# Reshaping a nanobody against ribosome hibernation promoting factor

The surface this nanobody covered on bacterial ribosome hibernation promoting factor comprised one face of a helix, the loop after it, and the neighbouring strands, including the start of the chain.

Target sequence: MNLQIQSHDFALTEGLRQHVETRLACALNHGQEVVTRIVVRLADVNGPRGGEDKSCSIEVRIKGAPALVVEDTQSDLYVAVDRASGRIGRTLDRYLARRREAAMPAASQQPSPAEERP

Starting nanobody: QVQLQESGGGLVQAGGSLRLSCAKSGRNVRFNAMGWFRQAPGKEREFVAAISSRDGRTNYADSVKGRFTILRDKGMNTAYLQMNSLEPEDTAVYYCAASFFGYTVSTYWTFWGQGTQVTVSS

Predicted starting complex, target first:
């Protein structure tokens, strides 16, 4: 899967790039067979005045399916990345679960075990 | 959490050979590429070798071409660096690195090991 990181109105630091990549590697690992491309868009909407003005948008492109998109906005860009990465990971997991259920004959269908992780 | 661990470092005489290993532990993550870097005392870290998981293409620094060979396990869980005809100038801490994502322009190395010392005596 290919990763593209876009930053709007600020320079992408090596530390921020490393953080995005590490978080997404963990979150999207289960989708390696279906995910083709990931686009991360980072923005600082209001500048240094504070408030929830740092956004992280993550678009995951999947073979033969509509893209998955999440966005999170926080006062700290690293926190926005963390939360968006968690959300896109859970969104991907739900997509993969539905894909497995749709691919199975109804007669062989069983209750899915709850997937709980801290 | 993904961890890389190097092994096989040590002391060897000039002209000798050594084989480094890099094993993945923690989460089962499939790497896009694995590579080796080294850092000699007082110098910046430098690229040594890399191997792609998708097509097995290899790249080497000019200083090690013909002497070093990067190899991988079929499952990409382990990478090796075979080092032949070692010279005192090869003395360094050797680091394993791995890339998870593909990139259009250049490879970015997401995961790093702690390093293993290689010392080549004359």

Numbering runs sequentially along each chain rather than following an antibody scheme. All structures and changes in binding were computed, not measured.

The nanobody's CDR1 loop lay against the target's N29 and Q32, while CDR3 reached from the target's M1 and L3 across to R17, Q18, E21 and A25 on the helix. Each variant carried two nanobody replacements and was compared with its parent, the best design up to that point. Replaced residues are always the nanobody's, and the residues they touch are the target's.

## N28L and G102H

N28 in CDR1 hydrogen-bonded through its backbone to the target's N29, and G102 in CDR3 paired backbone to backbone with M1 and L3. The prediction for N28L with G102H was essentially no change in binding, so the parent stayed. Both new residues kept those bonds, probably because main-chain bonds need no particular side chain.

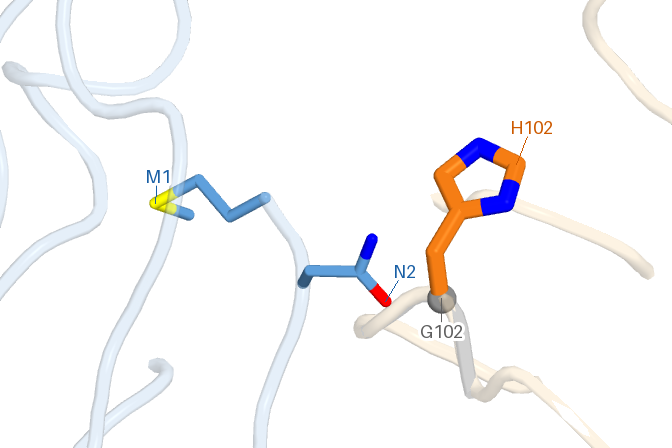
G102H beside the target's M1 and N2, with the old side chain gray, the new one orange and target residues blue. These views use one predicted model apiece and draw its polar contacts as dashes; some don't hold up in repeat predictions, and the text doesn't count them.

## R30N and R54Y

R30 in CDR1 hydrogen-bonded to the target's Q32, while R54 in CDR2 had no steady contact. This variant was predicted to be a poorer binder and was dropped. It could not be placed confidently on the target. Asparagine may have been too short to stand in for R30, although R54Y could also have contributed.

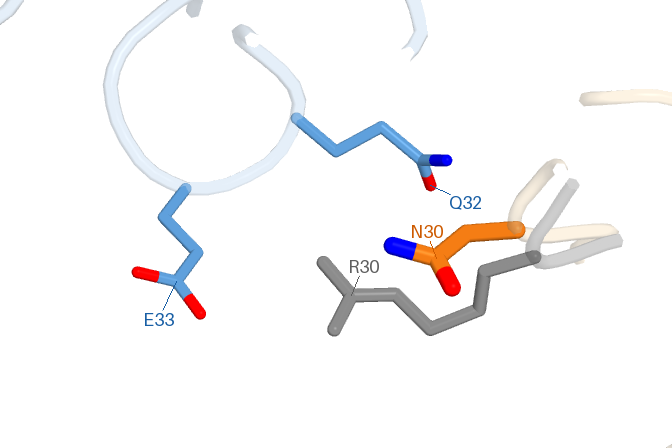
R30N, overlaid on the parent's pose, near the target's Q32 and E33.

## V29I and G102E

V29 in CDR1 rested on the target's N29, and G102 had its backbone bonds to M1 and L3. The computed verdict was a gain, and this variant became the parent.

I29 now lay against A25 and C26, whose small side chains plausibly suited a slightly longer hydrophobic partner. E102 kept the bond to M1 but not to L3. Elsewhere, the nanobody's R30 and F100 picked up the target's N29, and its N32 bonded to Q32, while F101 lost A25 and Y103 lost L3 and E21. Neither replacement could be credited alone.

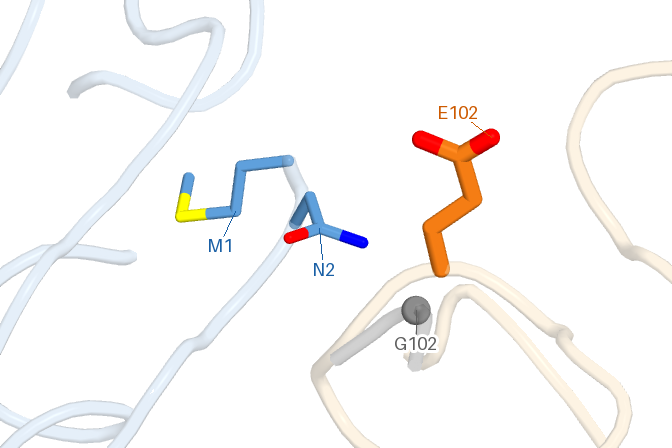
G102E next to the target's M1 and N2.

## F101I and Y108D

In CDR3, F101 nestled among the target's M1, L3, E21, L24 and I38, while Y108 lay along R17, Q18 and E21 and hydrogen-bonded to Q18. Next to the parent, this variant was predicted to bind far worse and was discarded. No reliable pose emerged. Isoleucine may have underfilled the largely hydrophobic patch, or aspartate may have been repelled by E21.

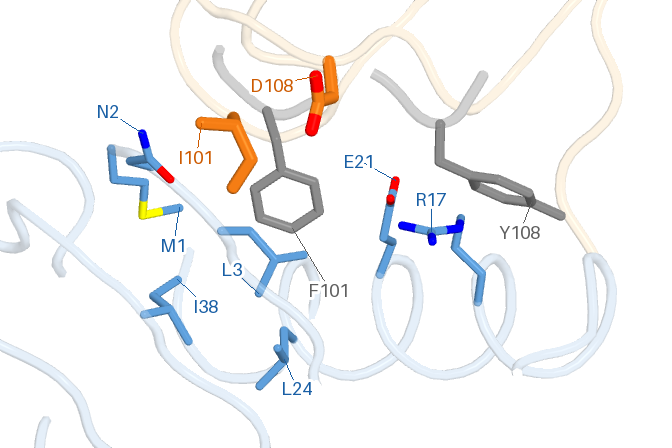
F101I and Y108D with the target's M1, L3, R17, E21, L24 and I38.

## N32S and Y108I

The nanobody's N32, in CDR1, hydrogen-bonded to the target's Q32, and Y108 lay along the helix. Modelled binding weakened, so the parent was kept. S32 found no steady partner, and I108 only grazed R17 and E21. However, the nanobody's F101, E102 and Y103 gained contacts with A25, N2 and E21 respectively, so the contacts gave no clear explanation.

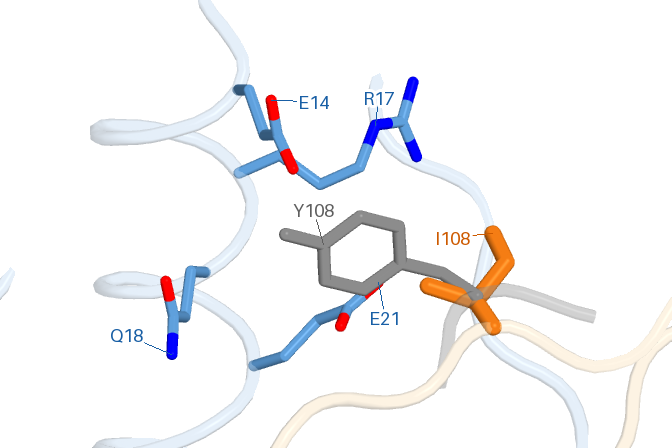
Y108I alongside the target's E14, R17, Q18 and E21.

## R27I and N28S

In CDR1, R27 leaned on the target's C26, and N28 made its backbone bond to N29. The binding prediction for this pair was about level with the parent, which remained in place. I27 lost steady contact, while S28 kept the bond. Neither original side chain seemed to matter much.

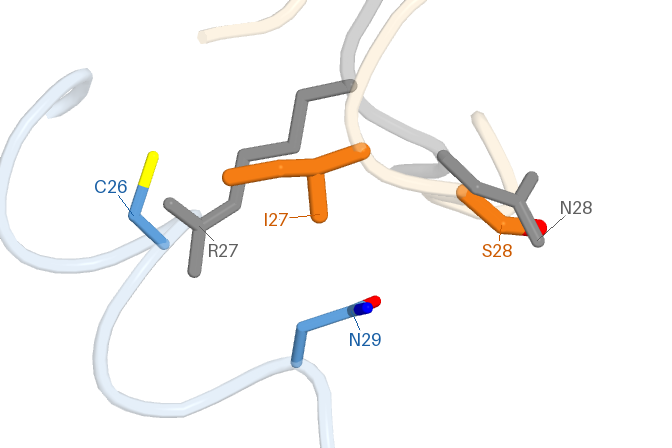
R27I and N28S near the target's C26 and N29.

## F100S and T104Y

F100 in CDR3 covered the target's M1, A25, L28, N29 and Q32, whereas nearby T104 had no steady partner. This variant was modelled as a much poorer binder and was set aside. Its position on the target was uncertain. A small, polar serine probably could not replace the ring's broad packing, though T104Y was not tested separately.

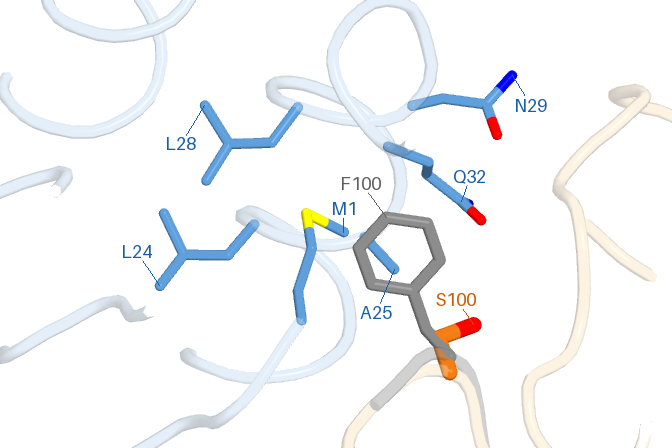
F100S with the target's M1, L24, A25, L28, N29 and Q32.

## I29K and T110S

I29 sat on the target's A25 and C26. T110 in CDR3 bonded through its backbone to Q18, and both pressed on and hydrogen-bonded to E21. The computed verdict was a large loss, and the parent stood. No convincing complex was obtained. Lysine may have put a charge on a nonpolar spot, while serine kept threonine's hydroxyl but lacked its methyl group for packing.

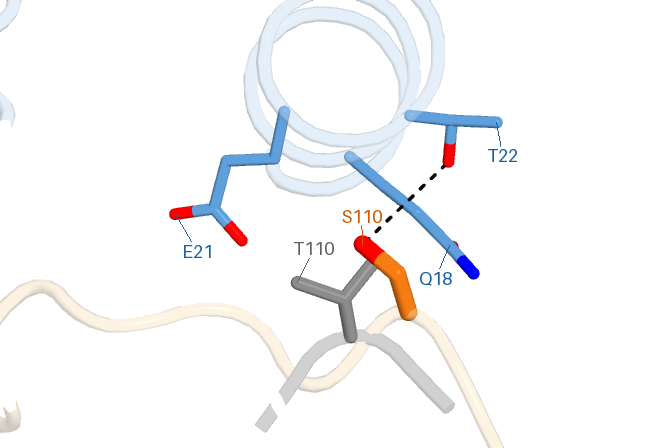
T110S beside the target's Q18, E21 and T22.

## F101I and E102F

F101 occupied the patch around the target's L3, L24 and I38, and E102 paired with the backbone of M1. Compared with the parent, this variant was expected to bind far worse and was not kept. It too lacked a dependable pose. F101I had now appeared in two large predicted losses, while position 102 had accepted histidine and glutamate, making the missing ring at 101 the likelier cause.

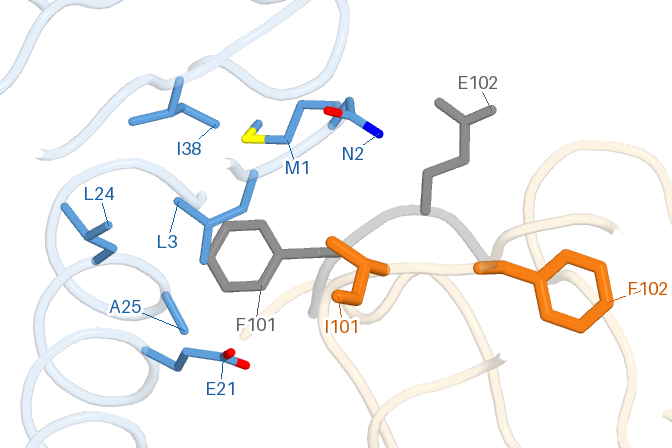
F101I and E102F, overlaid on the parent's pose, with the target's M1, N2, L3, E21, L24 and I38.

## R27K and F111W

R27 touched the target's C26, and F111 in CDR3 rested on A25. Predicted binding improved, and both replacements were carried forward. K27 only brushed C26, while W111 stayed on A25. The larger ring may have covered the helix more fully, but the contacts changed too little to establish why the pair helped.

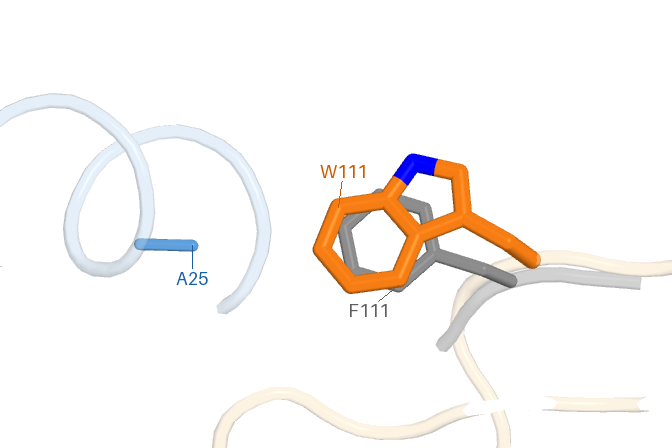
F111W against the target's A25.

## F101R and T110K

F101 still filled its patch, and T110 bonded through its backbone to the target's Q18. The prediction was a steep drop in binding, so the parent was retained. The variant could not be positioned with confidence. Although the acidic E21 lay near both sites, arginine probably suited L3, L24 and I38 poorly, and lysine may have been too long for position 110.

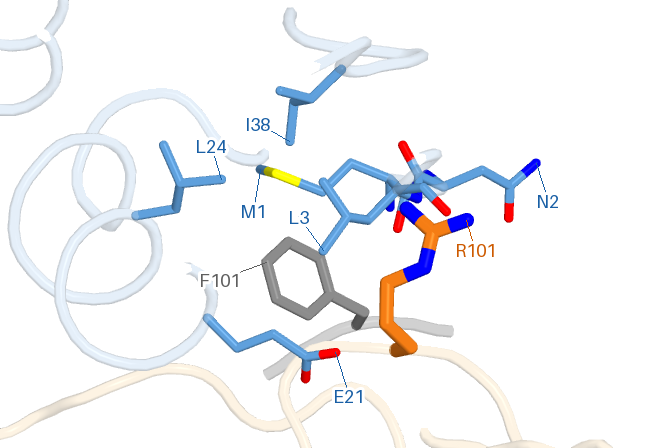
F101R, overlaid on the parent's pose, among the target's M1, L3, E21, L24 and I38.

## K27L and F100R

K27 made only glancing contact with the target's C26, while F100 spanned M1, A25, L28, N29 and Q32. This variant was predicted to be severely impaired and was dropped. No trustworthy pose was found. Since position 27 had tolerated isoleucine, the likelier cause was exchanging the nonpolar ring at 100 for a flexible, charged side chain.

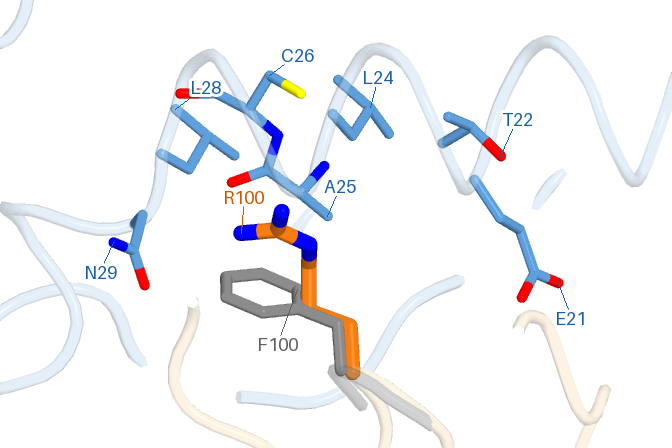
F100R, overlaid on the parent's pose, near the target's L24, A25, L28 and N29.

## I29W and T110I

I29 touched the target's A25, C26 and N29, and T110 kept its backbone bond to Q18. The modelled verdict was a heavy loss, leaving the parent unchanged. How this variant would sit remained unclear. Tryptophan may have been too bulky against the helix, and isoleucine may have fitted poorly beside the polar Q18 and E21.

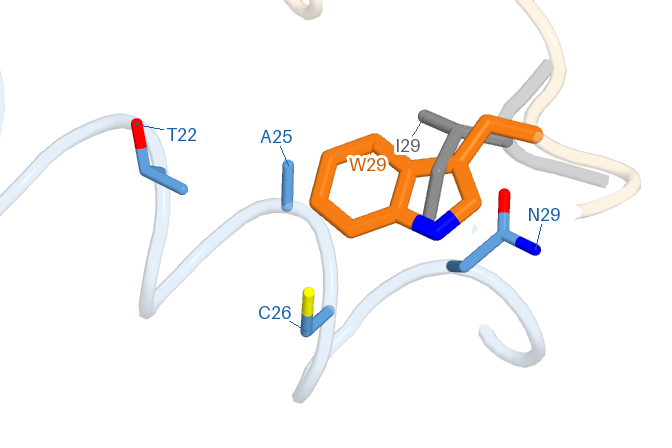
I29W, overlaid on the parent's pose, with the target's T22, A25, C26 and N29.

## F101W and Y108D

F101 contacted the target's M1, L3, E21, L24 and I38, and Y108 lay along R17, Q18 and E21. Beside the parent, this variant was predicted to bind far worse and was discarded.

W101 kept all its predecessor's partners, added A25 and hydrogen-bonded to the backbone of E21. D108 had no steady contact, and the nanobody's I29, N32 and F100 lost A25, Q32 and L28 respectively. The bigger ring may have displaced its neighbours, or aspartate may have been unfavourable near E21.

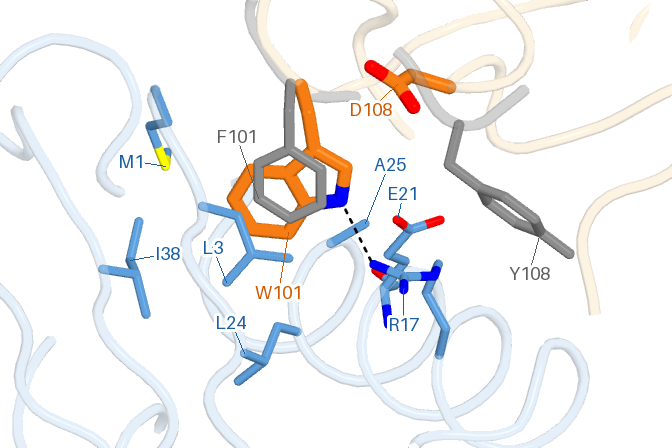
F101W and Y108D with the target's M1, L3, R17, E21, L24, A25 and I38.

## S106E and Y108G

S106 in CDR3 had no steady contact, while Y108 still lay along the target's helix, hydrogen-bonded to Q18. Computed binding improved greatly, and this variant became the parent.

Neither E106 nor G108 touched the target steadily. The nanobody's E102 gained packing on N2 and T110 on E21, while N32 lost its bond to Q32. The contacts hardly explained so large a gain, but glycine may have let CDR3 bend in a way that aspartate and isoleucine could not. The tyrosine's contacts were evidently dispensable here.

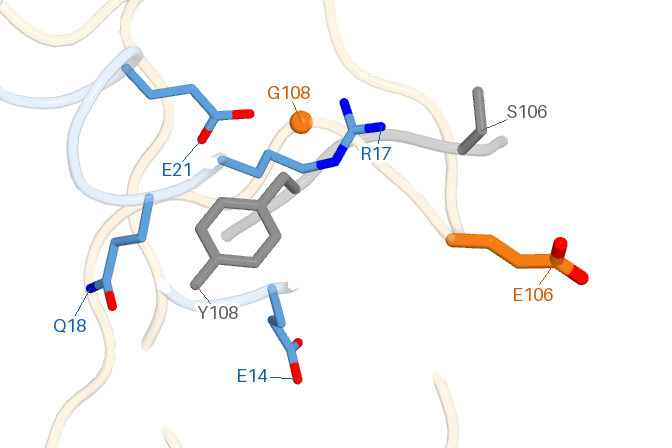
S106E and Y108G near the target's E14, R17, Q18 and E21.

## R30S and T110V

R30 bonded through its backbone to the target's N29 and Q32 and formed a salt bridge with E33. T110 bonded to Q18 and E21 and pressed against E21. The prediction was a large loss of binding, so the parent was kept.

S30 preserved the backbone bonds but not the salt bridge. V110, similar to threonine in shape but without a hydroxyl, retained only the packing. The nanobody's I29 also lost A25, and E102 lost a hydrogen bond to N2. The missing polar interactions at either replaced site could plausibly account for the result.

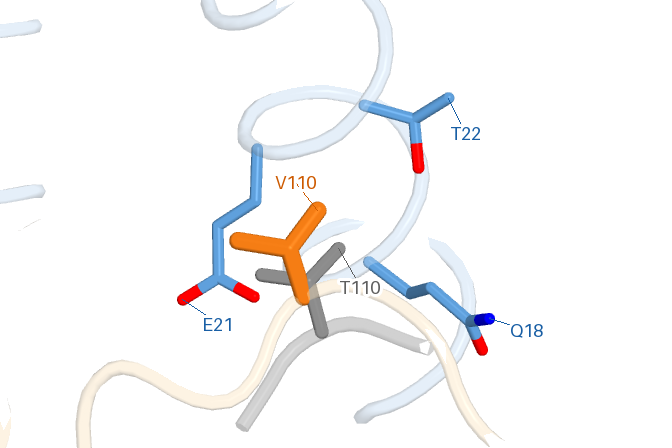
T110V beside the target's Q18, E21 and T22.

## What this target wants from a binder

The best design carried R27K, V29I, G102E, S106E, Y108G and F111W. It was predicted to bind far better than the starting nanobody, with a confidently modelled interface.

Final nanobody: QVQLQESGGGLVQAGGSLRLSCAKSGKNIRFNAMGWFRQAPGKEREFVAAISSRDGRTNYADSVKGRFTILRDKGMNTAYLQMNSLEPEDTAVYYCAASFFEYTVETGWTWWGQGTQVTVSS

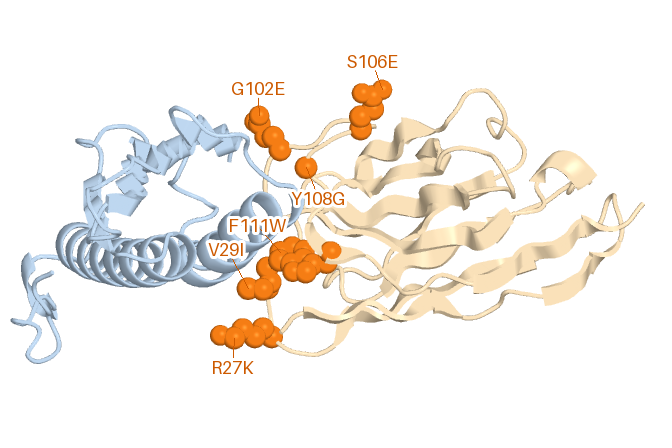
The whole final complex, with the target pale blue, the nanobody pale orange and side chains that differ from the start as orange spheres.

Because replacements came in pairs, these preferences are inferences. The predictions favour phenylalanine at nanobody positions 100 and 101, covering the largely nonpolar surface of the target's M1, L3, L24, A25, L28 and I38. Beside that core, they favour isoleucine at 29 against A25 and C26, and tryptophan at 111 against T22 and A25.

At the polar edges, they favour the nanobody's R30 paired with E33, T110 bonded to Q18 and E21, and E102 making a backbone bond to M1 while also engaging N2. Positions 27 and 28 appeared tolerant, and glycine at 108 with glutamate at 106 was favoured without direct contact.

The predictions argue against small or charged residues in place of the two phenylalanines, lysine or tryptophan at 29, aspartate at 108, shortening R30, and replacing T110.